The target is a bacterial NIPSNAP domain-containing protein.

Target sequence: MFYRKKTYQVKSEFVSTFNKHFNQNLLPTQIKHGSRLVGRWMTNDQDGLVEIFAIWEYDSYGSYVQIEEEVRGDRAHVKRVKDWYDRHGGRDYVISKQLVSVNDEEIYSTVER

Starting antibody Fv, numbered sequentially along each chain: VH: QVQLKESGPGLVAPSQSLSITCTVSGFSLTERSVNWVRQPPGKGLEWLGMIKRDDSISYNSALKSRLSISKDNSKSQVFLKMNSLHTDDTARYYCARIFGRALDYWGQGTTLTVSS VL: DIQMTQSPASLSASVGETVTITCRASGNIKNTVAWYQQKQGKSPQLLVYYASNLADGVPSRFSGSGSGTQYSLKINSLQPEDFGSYYCQHSSPSPSTFGGGTKLEIK

The two are predicted to dock like this:
Amino acid sequence: MFYRKKTYQVKSEFVSTFNKHFNQNLLPTQIKHGSRLVGRWMTNDQDGLVEIFAIWEYDSYGSYVQIEEEVRGDRAHVKRVKDWYDRHGGRDYVISKQLVSVNDEEIYSTVER
Amino acid sequence: QVQLKESGPGLVAPSQSLSITCTVSGFSLTERSVNWVRQPPGKGLEWLGMIKRDDSISYNSALKSRLSISKDNSKSQVFLKMNSLHTDDTARYYCARIFGRALDYWGQGTTLTVSS
Amino acid sequence: DIQMTQSPASLSASVGETVTITCRASGNIKNTVAWYQQKQGKSPQLLVYYASNLADGVPSRFSGSGSGTQYSLKINSLQPEDFGSYYCQHSSPSPSTFGGGTKLEIK
């Protein structure tokens, strides 16, 4: 098993918009290509920022790499994401002003099955 | 529109107590945390403490036995109290608002002089 | 408690030069670094938060970087208004601390 934890620090006013984007545009394509979402959570507002994080599960690192290649090659998905950025000020604006911090790390299970 | 303003006694004798008030506008103390910071003349910034929107408080470890921070949400005021003043407590005292673990708006500061 | 070691303590540079100021933390602070500019007789102003995010209205010639225990503020093409003092701060874990400051003077 290969696990990833993706963590965002998001401006409070953008949280609803970002979560809608995840649920409508990002998650369906990830599932289509074989990613498994363990869960996605957010904190309360912490002085203008909200922490949002997700845990993903894959059979192996190789499976993860292959799925990411398939997602990047999904042209309907790529267009949908580009169109979403364009409606929200453009990719550079969203990345620099709304999604304050992004971290992606490998994590390990401590639980026996 | 966000503003913070400190007011204090200016001059205080050693061994006495300090009370400084930070009056805020343009935001609610129920939504944002406020820090206290001081700067001795010609020296750097020293963090004193923080009161969070949920009323929890942290203090500078070296000063916590002498510090007390409180607030009144309805009056938009944050209070800093310090006991047993020394001449080393002479400084400009600031309050500042937190955004994303940083201090995005600062007051102009108020000078405290501790002298006989 | 975390200690922030800021260097250099003072720096002389000419308009148009590029300078770098560094802060080293005594433990991992998970990018909770902010940088402030303070001009003589004025309150500090936020430049950078979360290690690399420019505060609103800050010129793009300022940039922050770093991770773990090592962080930097870079000022490209210095302008006359950039001279003053600079401070780093960490905010996690509590208590928060400031670096000792860097006085940036015109050569």

All structures and effects described here come from computation and have not been verified by experiment.

With heavy-chain F99V+G100A, computed binding goes down sharply. In the starting CDR-H3, F99 rests against target K11, G48 and L49, while G100 forms a backbone-to-backbone hydrogen bond with target D47. The mutant has no reliable bound arrangement. Losing the ring is a plausible cause, but the two substitutions cannot be separated, and the starting sequence remains the working design.

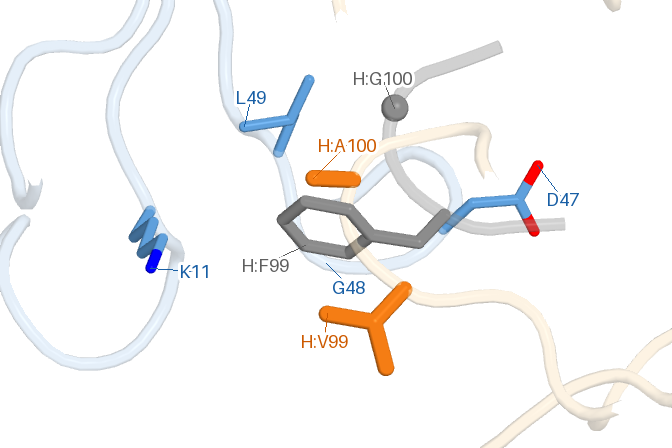
Heavy-chain F99V+G100A beside target K11, D47, G48 and L49, with old side chains in gray, new ones in orange and target residues in blue. The close-ups each come from a single predicted structure, whose polar contacts are dashed; a bond that most other predictions lack is treated as absent in the text.

Heavy-chain F99T comes out far behind in the prediction. The model again cannot place the antibody with confidence, so replacing the phenylalanine is enough by itself to do the damage. Threonine is probably too short and polar to cover L49 and the hydrocarbon stem of K11 on the target.

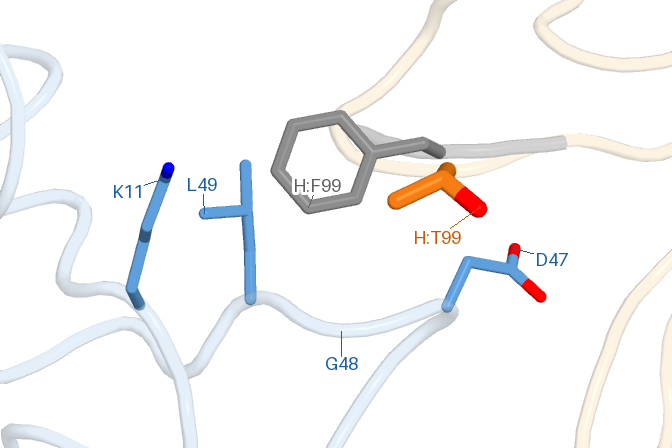
Heavy-chain F99T beside target K11, D47, G48 and L49.

Heavy-chain E31D+R101H leaves computed binding about level and is not kept. Position 31 in CDR-H1 only grazes target D47 with either acid, and CDR-H3 position 101 loses a faint contact with target Q46. Both look peripheral. Elsewhere, light-chain N53 gains a hydrogen bond to the backbone of target S96, while light-chain Y50 slips off target L49.

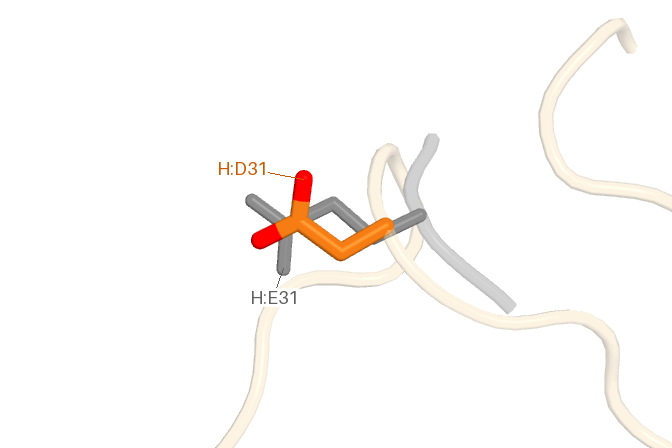
Heavy-chain E31D, with no target residue close enough to be drawn.

The mutant combining heavy-chain R53K+light-chain N53W is expected to be a weaker binder. The CDR-H2 arginine originally hydrogen-bonds to the backbone of target D45, and the CDR-L2 asparagine both lies against target V100 and bonds to its backbone. Neither replacement can be placed reliably. Tryptophan may be too bulky beside that strand, though the lysine could also contribute.

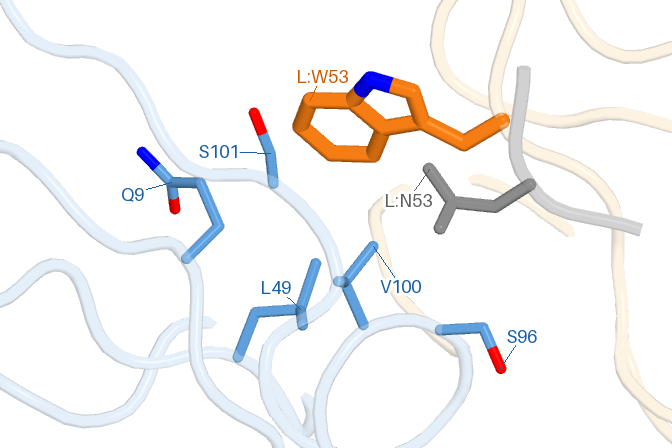
Light-chain N53W near target Q9, L49, S96, V100 and S101.

Heavy-chain R53T+R101K comes out ahead in the prediction and becomes the working design. T53 gives up the hydrogen bond to target D45 and merely brushes target D47, while K101 makes no lasting contact. The contacts do not explain the gain, but they show that the bond to D45 is dispensable.

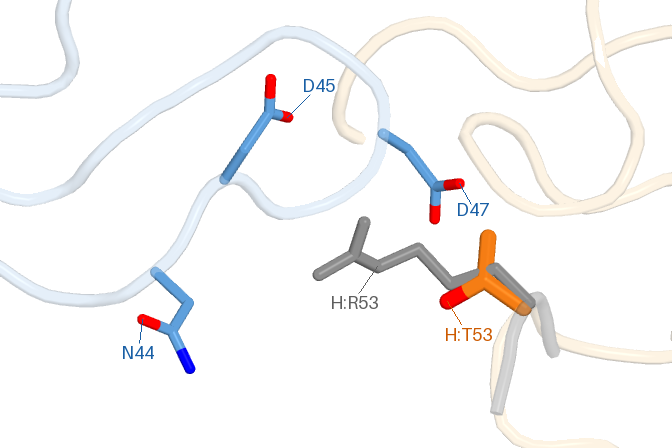
Heavy-chain R53T near target N44, D45 and D47.

For heavy-chain F99Y+light-chain A55E, computed binding goes down, and the pair is dropped. Y99 keeps the contact with target G48 but loses K11 and L49. In CDR-L2, E55 only skims target K97, as alanine did, without forming a salt bridge. Heavy-chain R32 does gain one with target D45, which apparently cannot offset the thinner packing or the cost of the added acid.

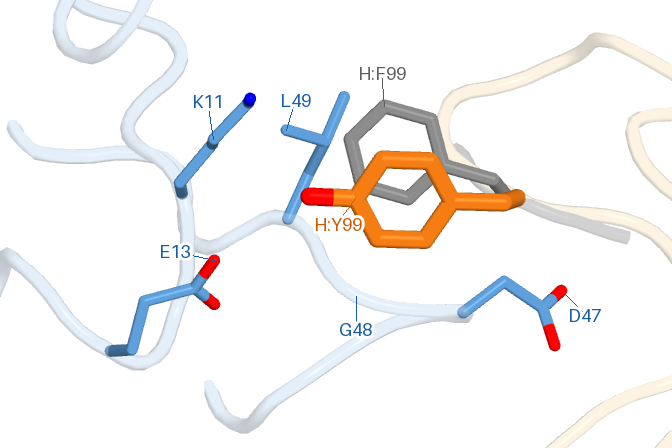
Heavy-chain F99Y among target K11, E13, D47, G48 and L49.

Heavy-chain F99H is expected to be a much weaker binder than the working design. Histidine stays against target G48 and adds a hydrogen bond to the backbone of target D47, but lets go of K11 and L49. This suggests that a polar bond is a poor substitute for nonpolar cover over those two side chains.

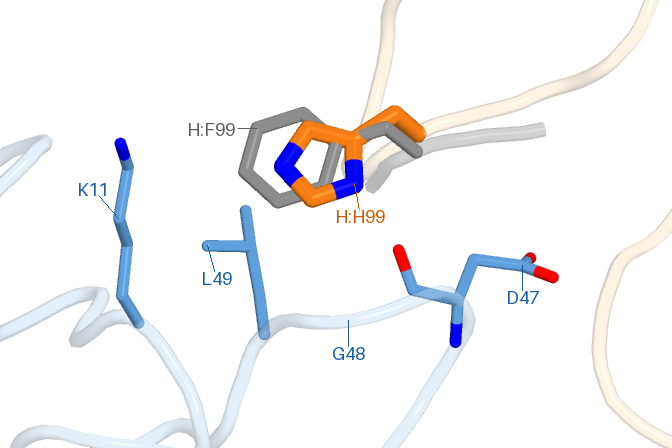
Heavy-chain F99H beside target K11, D47, G48 and L49.

Light-chain N53W+L54E falls far behind in the prediction. In the working design these CDR-L2 neighbors make hydrogen bonds, N53 to the backbone of target V100 and L54 through its own backbone to target K97. The mutant yields no trustworthy complex. Both mutants containing this tryptophan lose a defined binding position, which casts suspicion on it, although neither tests it alone.

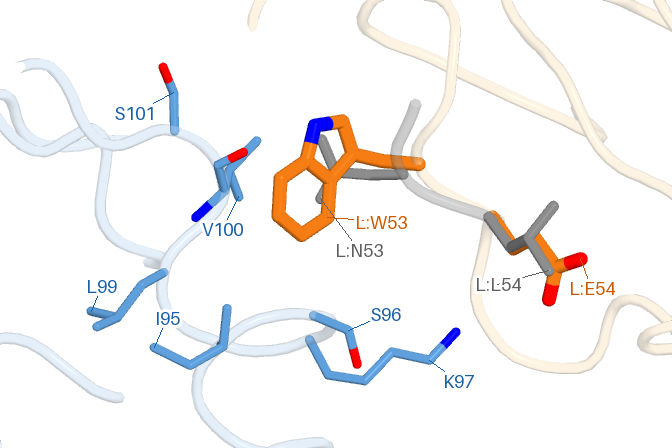
Light-chain N53W+L54E along target I95, S96, K97, L99, V100 and S101.

With heavy-chain G100L, computed binding goes up, and the substitution is carried forward. Leucine preserves the backbone hydrogen bond to target D47 and adds a side chain that nestles against target K11, G48 and L49. It takes over K11 and L49 from heavy-chain F99, while light-chain N53 loses its packing against target V100. The likely advantage is that one residue now both anchors the loop and covers the nonpolar patch.

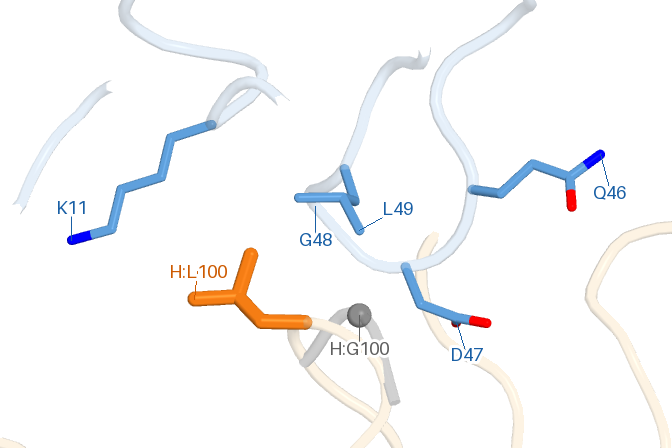
Heavy-chain G100L against target K11, Q46, D47, G48 and L49.

Heavy-chain I98V+F99Y is expected to be a stronger binder and becomes the working design. The contacts are unchanged, with CDR-H3 position 98 on target D47 and position 99 on target G48, so they neither explain the gain nor assign it to one substitution. Tyrosine was part of a losing mutant earlier, and may be acceptable now because heavy-chain L100 covers target K11 and L49.

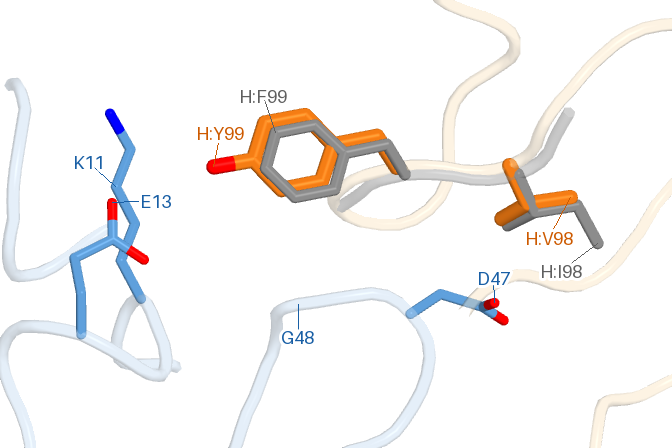
Heavy-chain I98V+F99Y near target K11, E13, D47 and G48.

Heavy-chain L100H sends computed binding steeply down, so leucine stays. Histidine retains all of the leucine's contacts and adds a hydrogen bond to the backbone of target G48, while heavy-chain Y99 gains packing on target D47. More contacts need not mean a better interface: burying a polar ring on this patch probably costs more in lost hydration than the new bond repays.

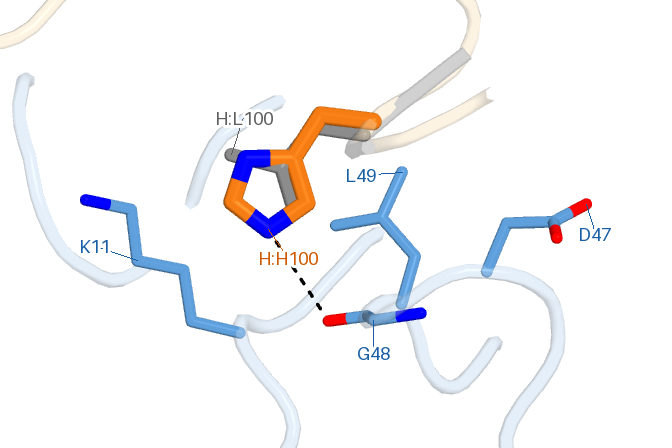
Heavy-chain L100H against target K11, D47, G48 and L49.

Heavy-chain R32Y+light-chain V33L comes out roughly even in the prediction and is not adopted. Tyrosine leans on target D47 from CDR-H1 just as arginine does, and neither valine nor leucine in CDR-L1 holds a contact with the target. Heavy-chain position 32 seems to supply packing, with no need for a positive charge despite the acid beside it.

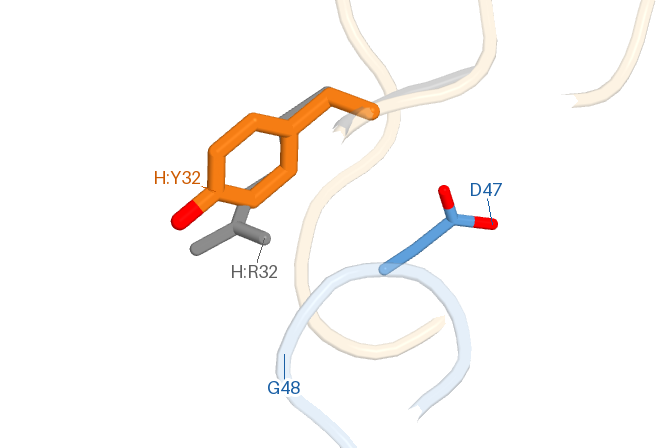
Heavy-chain R32Y beside target D47 and G48.

Computed binding holds about steady with heavy-chain Y99N+K101R, and the working design is unchanged. Asparagine trades the tyrosine's packing on target G48 for glancing contact with D47 and G48, and either basic residue at 101 just reaches target L49. With heavy-chain L100 in place, a ring at 99 appears to be optional.

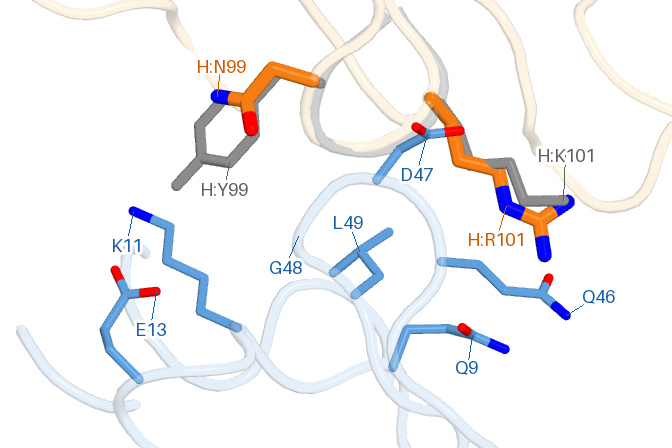
Heavy-chain Y99N+K101R near target Q9, K11, E13, Q46, D47, G48 and L49.

Heavy-chain R32P is expected to be a weaker binder. Proline hardly reaches target D47, against which both arginine and tyrosine pack. The loss may reflect that missing contact, or a constrained CDR-H1 backbone right next to heavy-chain S33, which hydrogen-bonds to the same aspartate.

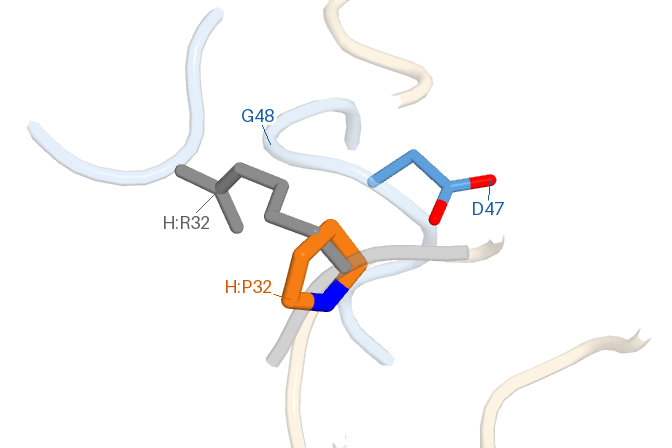
Heavy-chain R32P beside target D47 and G48.

Heavy-chain R32K+Y99L comes out behind in the prediction and is set aside. Lysine maintains the packing on target D47, whereas leucine makes only fleeting contact with target D47 and G48. Asparagine at 99 was similarly loose without an evident penalty, so the contacts do not account for this decline, and either substitution could be responsible.

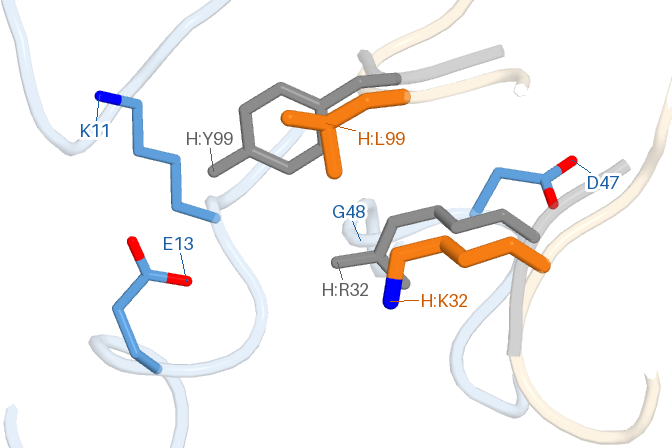
Heavy-chain R32K+Y99L near target K11, E13, D47 and G48.

With heavy-chain S33N+K101G, computed binding goes down by a wide margin. S33 in CDR-H1 holds target D47 through both its backbone and its side chain. Asparagine keeps only the side-chain bond, and heavy-chain R32 comes off D47 as well. G101 lightly touches D47 in place of target L49. A loosened grip on the aspartate is the likely cause, though glycine may also make CDR-H3 too flexible.

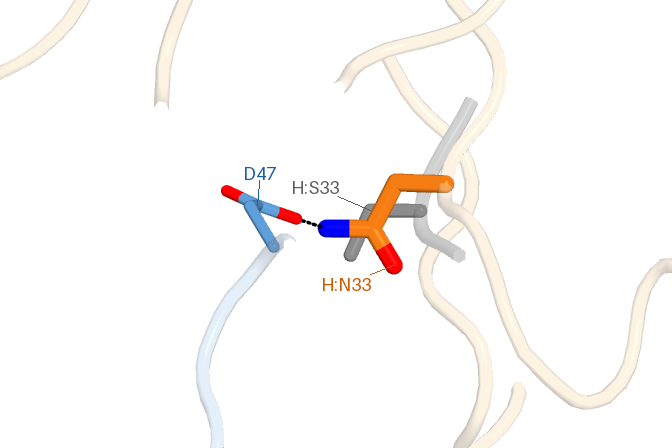
Heavy-chain S33N beside target D47.

Heavy-chain L100Q+light-chain Y50L is expected to be a far weaker binder. Glutamine keeps the leucine's contacts and adds hydrogen bonds to target E13 and the G48 backbone. In CDR-L2, Y50 spans target Q9, L49, V100 and S101, but L50 reaches only V100. Light-chain Y49 and N53 also lose their hold on V100, and light-chain L54 its bond to target K97.

New contacts from heavy-chain R32 to target D45, heavy-chain Y99 to target D47 and light-chain S52 to target K97 do not compensate. Both a polar residue on the nonpolar patch and the loss of the broad ring plausibly contribute.

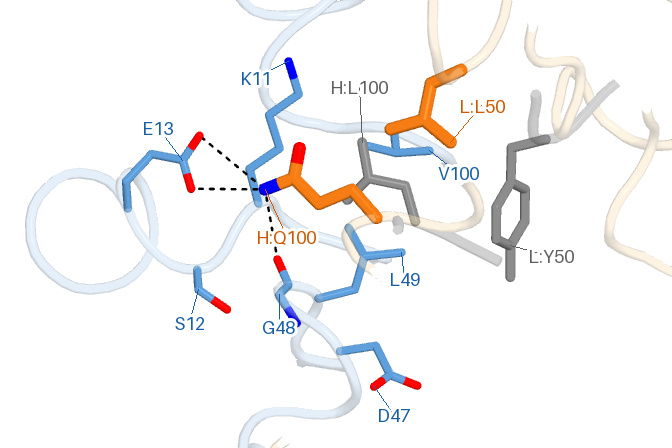
Heavy-chain L100Q+light-chain Y50L with target K11, S12, E13, D47, G48, L49 and V100.

The best design carries heavy-chain R53T+I98V+F99Y+G100L+R101K with the light chain unchanged. It comes out far ahead of the start in the prediction, with an interface modelled at moderate confidence.

Its sequence is: VH: QVQLKESGPGLVAPSQSLSITCTVSGFSLTERSVNWVRQPPGKGLEWLGMIKTDDSISYNSALKSRLSISKDNSKSQVFLKMNSLHTDDTARYYCARVYLKALDYWGQGTTLTVSS VL: DIQMTQSPASLSASVGETVTITCRASGNIKNTVAWYQQKQGKSPQLLVYYASNLADGVPSRFSGSGSGTQYSLKINSLQPEDFGSYYCQHSSPSPSTFGGGTKLEIK

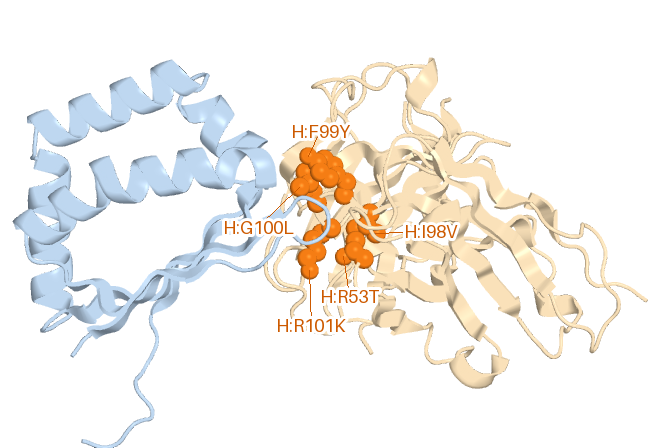
The whole final complex, with the target in pale blue, the antibody in pale orange and side chains that differ from the start as orange spheres.

The predictions favor a binder that surrounds the target's D47–G48 loop and covers K11 and L49 beside it. On the heavy chain, that means a small serine at 33 bonding twice to D47, a long or aromatic side chain such as arginine or tyrosine at 32, and a branched nonpolar residue at 98. Above all, they favor leucine at 100, which combines a backbone bond to D47 with nonpolar packing. Heavy-chain 99 prefers phenylalanine while 100 is glycine, and becomes more tolerant once leucine is there.

On the light chain, the predictions favor keeping Y49 and Y50 over target V100 and its neighbors, along with the hydrogen bonds from N53 to target V100 and from L54 to target K97, although no substitution here was tested alone.

They disfavor proline at heavy-chain 32 and, less certainly, tryptophan at light-chain 53. The clearest thing to avoid is trading nonpolar cover of target K11 and L49 for a polar side chain, even one that brings extra hydrogen bonds.